Nanobody mutations against an alpha-L-arabinofuranosidase C-terminal domain-containing protein

The target was the alpha-L-arabinofuranosidase C-terminal domain-containing protein from Alteriqipengyuania lutimaris.

Target sequence: MPLVDVSVARGEDGKLIVSLINLSPDTSARVTTNLEGTASGRIITGPELDTHNTFDNPERITPAPYTARSRGGELVFDLPAKSLVVVTID

Starting nanobody, numbered sequentially rather than by an antibody scheme: QVQLVESGGGLVQPGGSLRLSCVASGFTSSDDVTNWFRQAPGKEREFVAGVDLKFNIEYYADSVKGRFTVSRDDAKNTVYLQMNSLKPEDTGVYYCKRDLRRSGEVLWGQGTQVTVSS

Computed backbone of the complex, before any changes:
């Protein structure tokens, strides 16, 4: 499985929802996109990001706020090791 | 049958350029996600760059930003990776992966070798 992956969907309000995952156990990743605007949503990190934990005990998922703002036509996402970012683009 | 084929790899000197192609055959789709990965001997496969074909969103790993560009030609069912200002650390086998949005199926190519050496 690749360590970093990105997916995009359109939400019910017509806004883009972007999901970025970094499965590396110890290495952060920085991903630059051609998206413009403000990304706002949630990040799940560290001990909370576990396929077993996610399926067997969803109460242990404690997402935190995540935001990013574009600069010069580029939205940049910083993905800590073992993280999932899910944002809506405004 | 259904497959992805990478091509365009080769041996280049540092500072050189190559353009990789990822050609899909046996299906057509304008809404998939196509990602490029690379793997050097003894290392894990790492993400390089990608494009969401449905939303036309491009994204790049920090290590290649400003040097590599993804693009597409839907008439040829092809996604490209233009690699400029190549460095020895860009050496590896480059794979394309296509995530089929409608079926959830994931396809991989067999890879193309890129070697950057003086």
């Amino acid at each position: 499985m690749p360590l970093v992956d990105v997916s995009v969907a359109r939400g019910e309000d017509g806004k883009l929802i972007v999901s970025l995952i970094n499965l590396s156990p110890d290495t952060s990743a920085r991903v630059t996109t051609n998206l413009e605007g403000t990304a706002s949503g949630r990040i799940i990190t560290g001990p909370e990001l576990d396929t077993h934990n996610t399926f067997d005990n969803p109460e242990r998922i404690t997402p935190a706020p995540y935001t990013a703002r574009s600069r010069g036509g580029e939205l940049v996402f910083d993905l800590p090791a073992k993280s999932l970012v899910v944002v809506t683009i405004d | 049958q259904v497959q992805l084929v990478e091509s365009g790899g080769g041996l280049v000197q540092p500072g050189g350029s190559l353009r990789l192609s990822c050609v899909a055959s046996g299906f057509t789709s304008s809404d998939d996600v196509t990602n490029w990965f690379r793997q050097a001997p003894g290392k894990e496969r790492e993400f390089v760059a990608g494009v969401d074909l449905k939303f036309n969103i491009e994204y790049y790993a920090d290590s290649v930003k400003g040097r590599f560009t993804v693009s597409r030609d839907d008439a040829k069912n092809t996604v490209y990776l233009q690699m400029n200002s190549l460095k020895p650390e860009d050496t590896g086998v480059y794979y394309c992966k296509r995530d089929l949005r409608r079926s959830g199926e994931v396809l991989w190519g067999q890879g193309t070798q890129v070697t950057v050496s003086s």

All structures and binding effects described here were computed, not measured.

1. The first mutant changed Y to F at position 59 in the binder's CDR2, where the tyrosine lay against target V6 and T33. Applied to the starting design, the mutation was predicted to favor binding strongly. F59 kept both contacts and reached target V8, V18 and V31, while binder D62 gained a salt bridge to target R71. Losing the hydroxyl probably let the ring settle among the valines without burying a polar group. This became the working design.

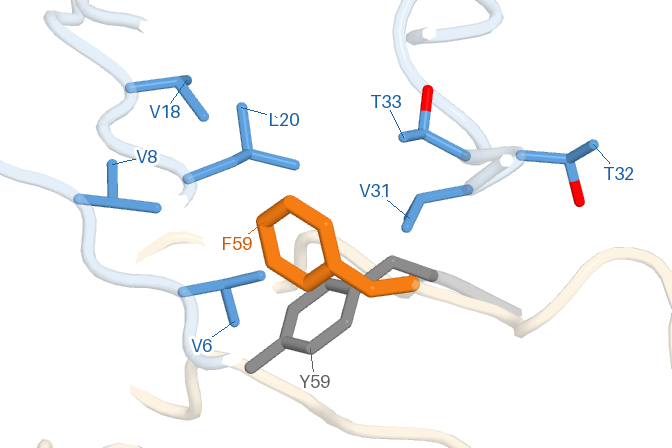
Y to F at position 59, with the old side chain gray, the new one orange and target residues, including V6, V8, V18 and V31, blue. Here and below, any dashes link polar atoms that lie close in one sampled model; the description keeps to bonds found in a majority of the models.

2. D to R at position 99 reversed a CDR3 charge that sat near the similarly negative target D5. In this mutant, the modelled interaction with the target was preserved. R99 only grazed D5 and formed no salt bridge, which may explain why removing the apparent repulsion brought no clear benefit. The mutation was not kept.

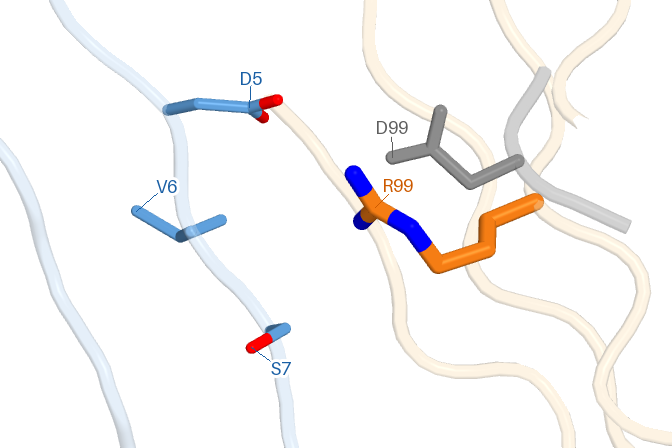
D to R at position 99, near target D5, V6 and S7.

3. V to I at position 33 in CDR1 came with R to K at position 101 in CDR3. The valine had just reached target V6, and the arginine hydrogen-bonded to the backbone of target V8. When both went into the binder, predicted affinity rose. I33 rested against target V6 and S7, K101 kept the hydrogen bond, and binder N35 and F47 also engaged V6. Fuller packing was a plausible cause, though neither mutation was tested alone. Both joined the working design.

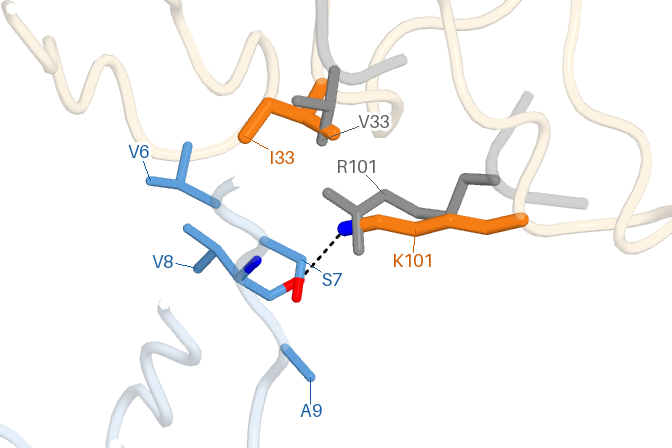
V to I at position 33 and R to K at position 101, beside target V6 through A9.

4. E to G at position 58 removed a CDR2 side chain from a residue that lay against target N34 and paired with its backbone. Applied to the working design, the mutation strongly disfavored predicted binding. G58 retained a hydrogen bond to N34 but lost the packing and the backbone pairing. Glycine's flexibility probably loosened this strand. E58 stayed.

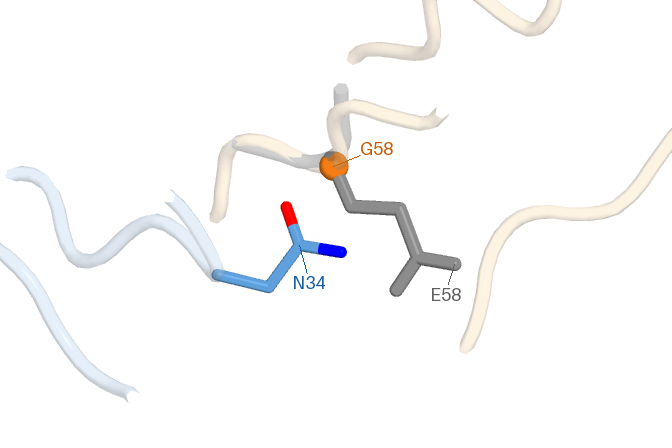
E to G at position 58, beside target N34.

5. F to L at position 55 was combined with E to G at position 58. In CDR2, F55 had touched target R10 and L16, while E58 held target N34. In this mutant, the computed interaction was weakened. L55 met target V8 and L16, and G58 again lost the backbone pairing. Given its effect alone, glycine was the likelier cause. Neither mutation was kept.

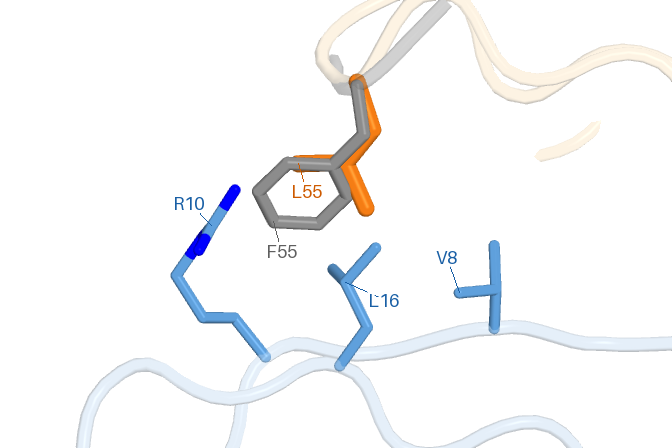
F to L at position 55, with target V8, R10 and L16.

6. I to L at position 57 reshaped a CDR2 side chain that contacted target V8 and L35. When leucine went into the binder, predicted affinity fell. L57 had the same partners, so its own contacts did not explain the drop. Elsewhere, binder I33 lost target S7 and binder R45 lost target P2, suggesting that the different branching shifted the fit. I57 stayed.

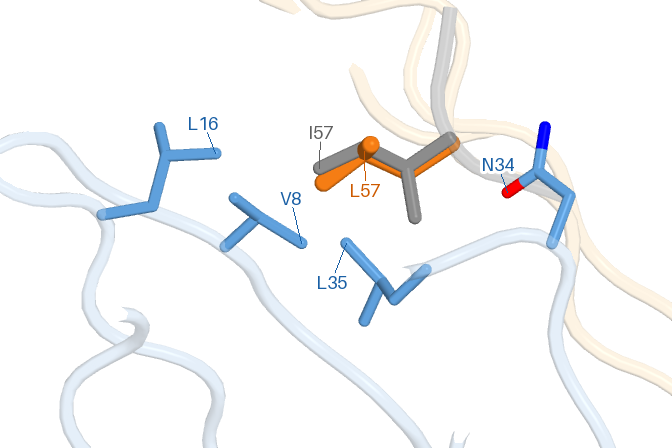
I to L at position 57, with target V8, L16 and L35.

7. D to F at position 52 replaced a CDR2 carboxylate lying against target V8. Applied to the working design, the mutation favored binding in the prediction. F52 also lay on V8, and binder I57 traded that valine for target L16. A nonpolar ring probably suited this hydrophobic surface better than a charge, enough to offset binder K101 losing its hydrogen bond and I33 losing target S7. F52 was carried forward.

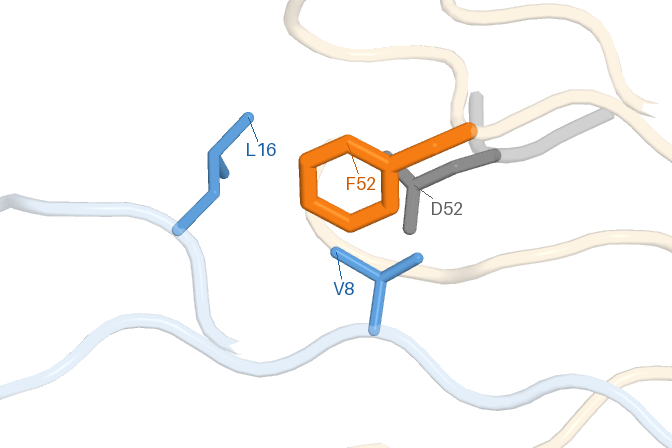
D to F at position 52, with target V8 and L16.

8. F to L at position 55 was next tried alone, replacing the ring that touched target R10 and L16. In this mutant, the predicted interaction was preserved. L55 kept L16 and let go of R10, suggesting that the arginine contact contributed little. The working design was unchanged.

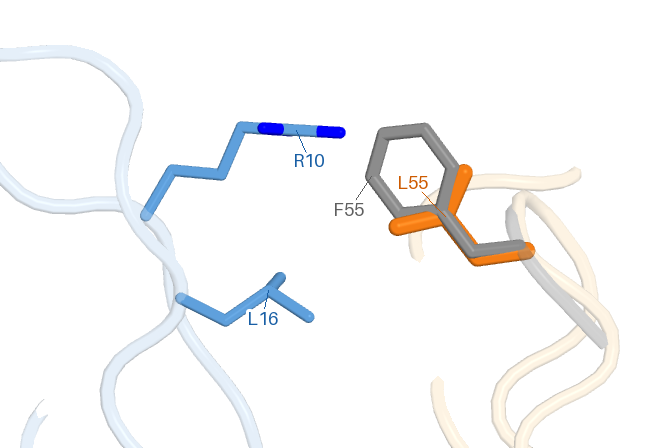
F to L at position 55, with target R10 and L16.

9. D to N at position 31 in CDR1 accompanied F to V at position 55. The aspartate had brushed target R10, and the ring lay against R10 and L16. When both went into the binder, expected affinity held. N31 made no lasting contact, while V55 still reached L16. A small hydrophobic residue therefore seemed adequate at 55, at least in this pairing. Neither mutation was adopted.

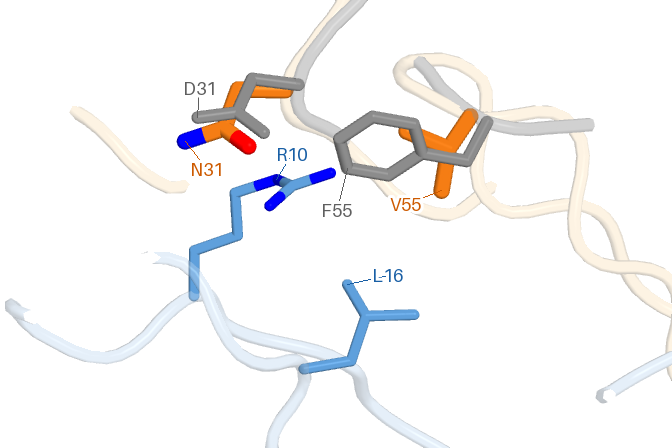
F to V at position 55 and D to N at position 31, with target R10 and L16.

10. K to R at position 54 was paired with E to F at position 58, both in CDR2. The lysine sat near the positive target R10, and the glutamate engaged target N34. Applied to the working design, the pair was predicted to be binding-neutral. R54 left like charges close together, and F58 kept the packing and backbone hydrogen bonds with N34. Position 58 apparently did not need its charge. The pair was set aside.

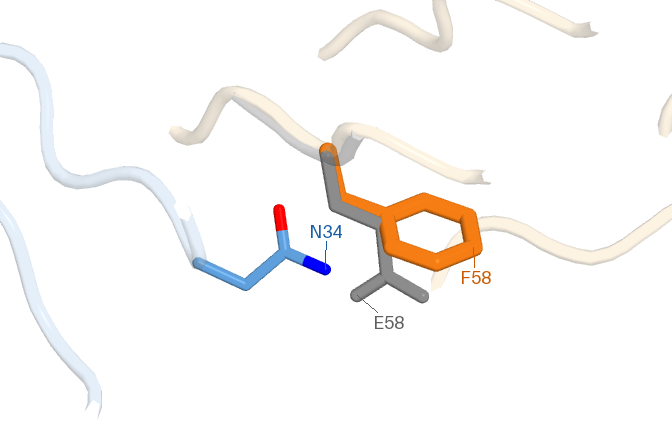
E to F at position 58, beside target N34.

11. I to Y at position 57 enlarged a side chain that now sat against target L16 and L35. In this mutant, the modelled interaction was greatly weakened. The binder could not be placed reliably on the target, so the new contacts were unknown. The bulky, polar-tipped ring may not have fitted, but that remained a guess. I57 was retained.

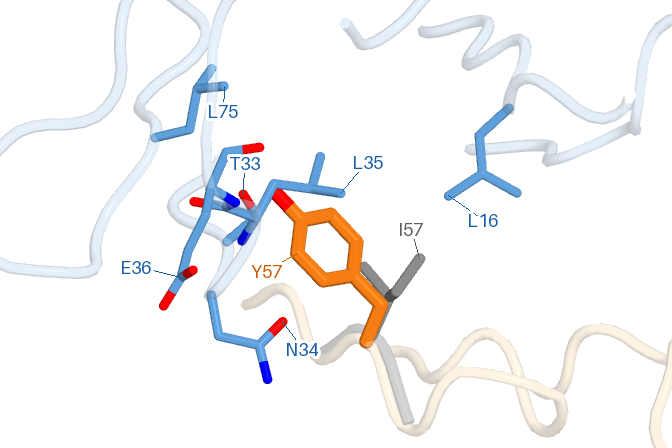
I to Y at position 57, overlaid on the earlier design's pose near target L16, T33, N34 and L35.

12. F to M at position 59 replaced the ring nestled among target V6, V8, V18, V31 and T33. When methionine went into the binder, predicted affinity fell sharply. M59 kept only V6 and T33. Although hydrophobic, its narrow, flexible chain probably could not fill the space as the ring had. F59 stayed.

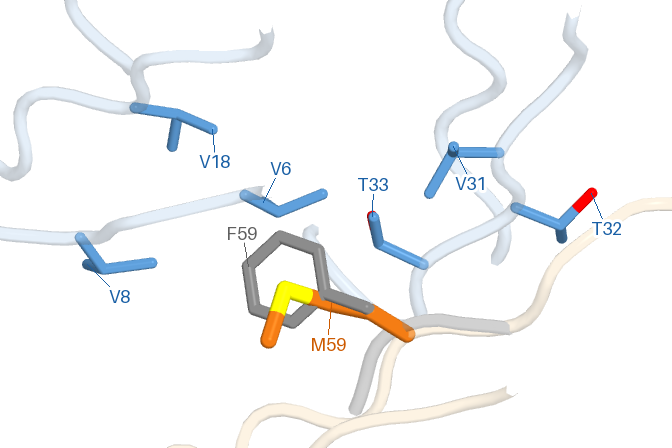
F to M at position 59, among target V6, V8, V18, V31 and T33.

13. I to T at position 57 came with F to L at position 59. The isoleucine had touched target L16 and L35, and the ring filled the target's valine cluster. Applied to the working design, the pair disfavored computed binding. T57 lost L16, while L59 lost target V18 but kept its other partners. Both smaller side chains may have left gaps, and their shares could not be separated. Neither was kept.

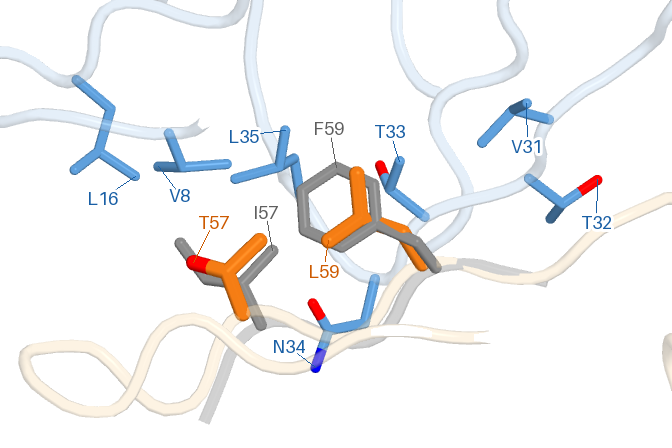
F to L at position 59 and I to T at position 57, with target V8, L16, V31 and L35.

14. F to W at position 55 and F to A at position 59 replaced the rings on target R10 and L16 and in the valine cluster, respectively. In this mutant, the predicted interaction was greatly weakened. W55 kept both partners, whereas A59 only skimmed target V31, T32 and T33. The vacated cluster was the likely cause, though alanine was not tested alone. Both mutations were dropped.

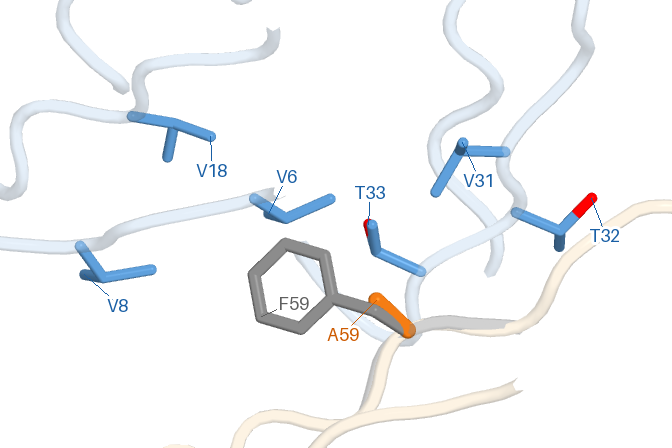
F to A at position 59, among target V6, V8, V18, V31 and T33.

15. E to L at position 58 accompanied D to S at position 99. The glutamate held target N34, while the aspartate by now only grazed target S7. When both went into the binder, modelled affinity held. L58 preserved the packing and backbone hydrogen bonds, and S99 had no persistent partner. This again suggested that backbone pairing mattered more than side-chain identity at 58. The working design was unchanged.

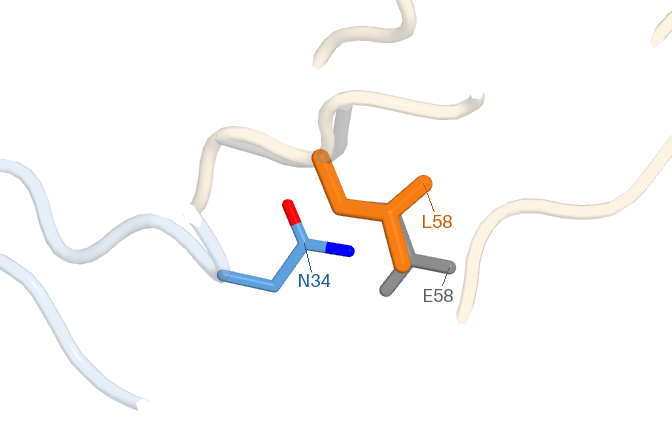
E to L at position 58, beside target N34.

16. N to E at position 35 replaced a CDR1 amide that hydrogen-bonded to target D5 and the backbone of target V6. Applied to the working design, the mutation was predicted to disfavor binding. E35 touched V6 but lost both hydrogen bonds and brought a negative charge close to D5. Exchanging a hydrogen-bond donor for a repelling carboxylate probably caused the loss. N35 stayed.

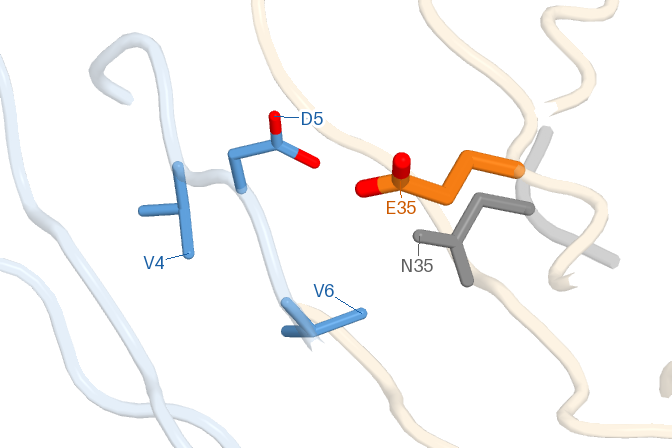
N to E at position 35, with target V4, D5 and V6.

The best design overall was mutant 7, which carried I33, F52, F59 and K101. Its interface was modelled with confidence, and its predicted binding was far better than that of the starting nanobody.

Final sequence: QVQLVESGGGLVQPGGSLRLSCVASGFTSSDDITNWFRQAPGKEREFVAGVFLKFNIEFYADSVKGRFTVSRDDAKNTVYLQMNSLKPEDTGVYYCKRDLKRSGEVLWGQGTQVTVSS

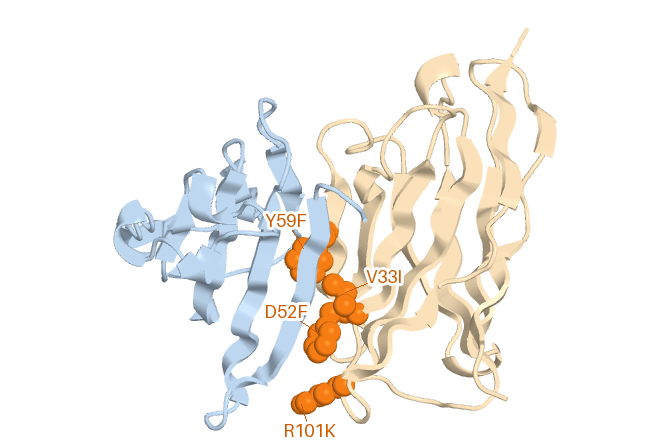
The final complex, with the target pale blue, the binder pale orange and side chains that differ from the start as orange spheres.

Above all, the predictions favored a well-shaped hydrophobic CDR2. Binder position 59 did best with phenylalanine against target V6, V8, V18 and V31. Isoleucine was preferred at 57, against target L16 and L35, and phenylalanine beat aspartate at 52, over target V8. I33 and K101 were favored as a pair. Position 55 tolerated smaller hydrophobic residues that still reached target L16.

Around this core, the favored designs paired the backbones of binder residues 58, 60 and 62 with target N34, T32 and R30, and met target D5 with binder N35 and K97. Of these, only 35 and 58 were varied, with glutamate, phenylalanine and leucine all appearing acceptable at 58. The predictions argued against glycine at 58, glutamate at 35, leucine or tyrosine at 57, and either adding a hydroxyl to the ring at 59 or removing that ring.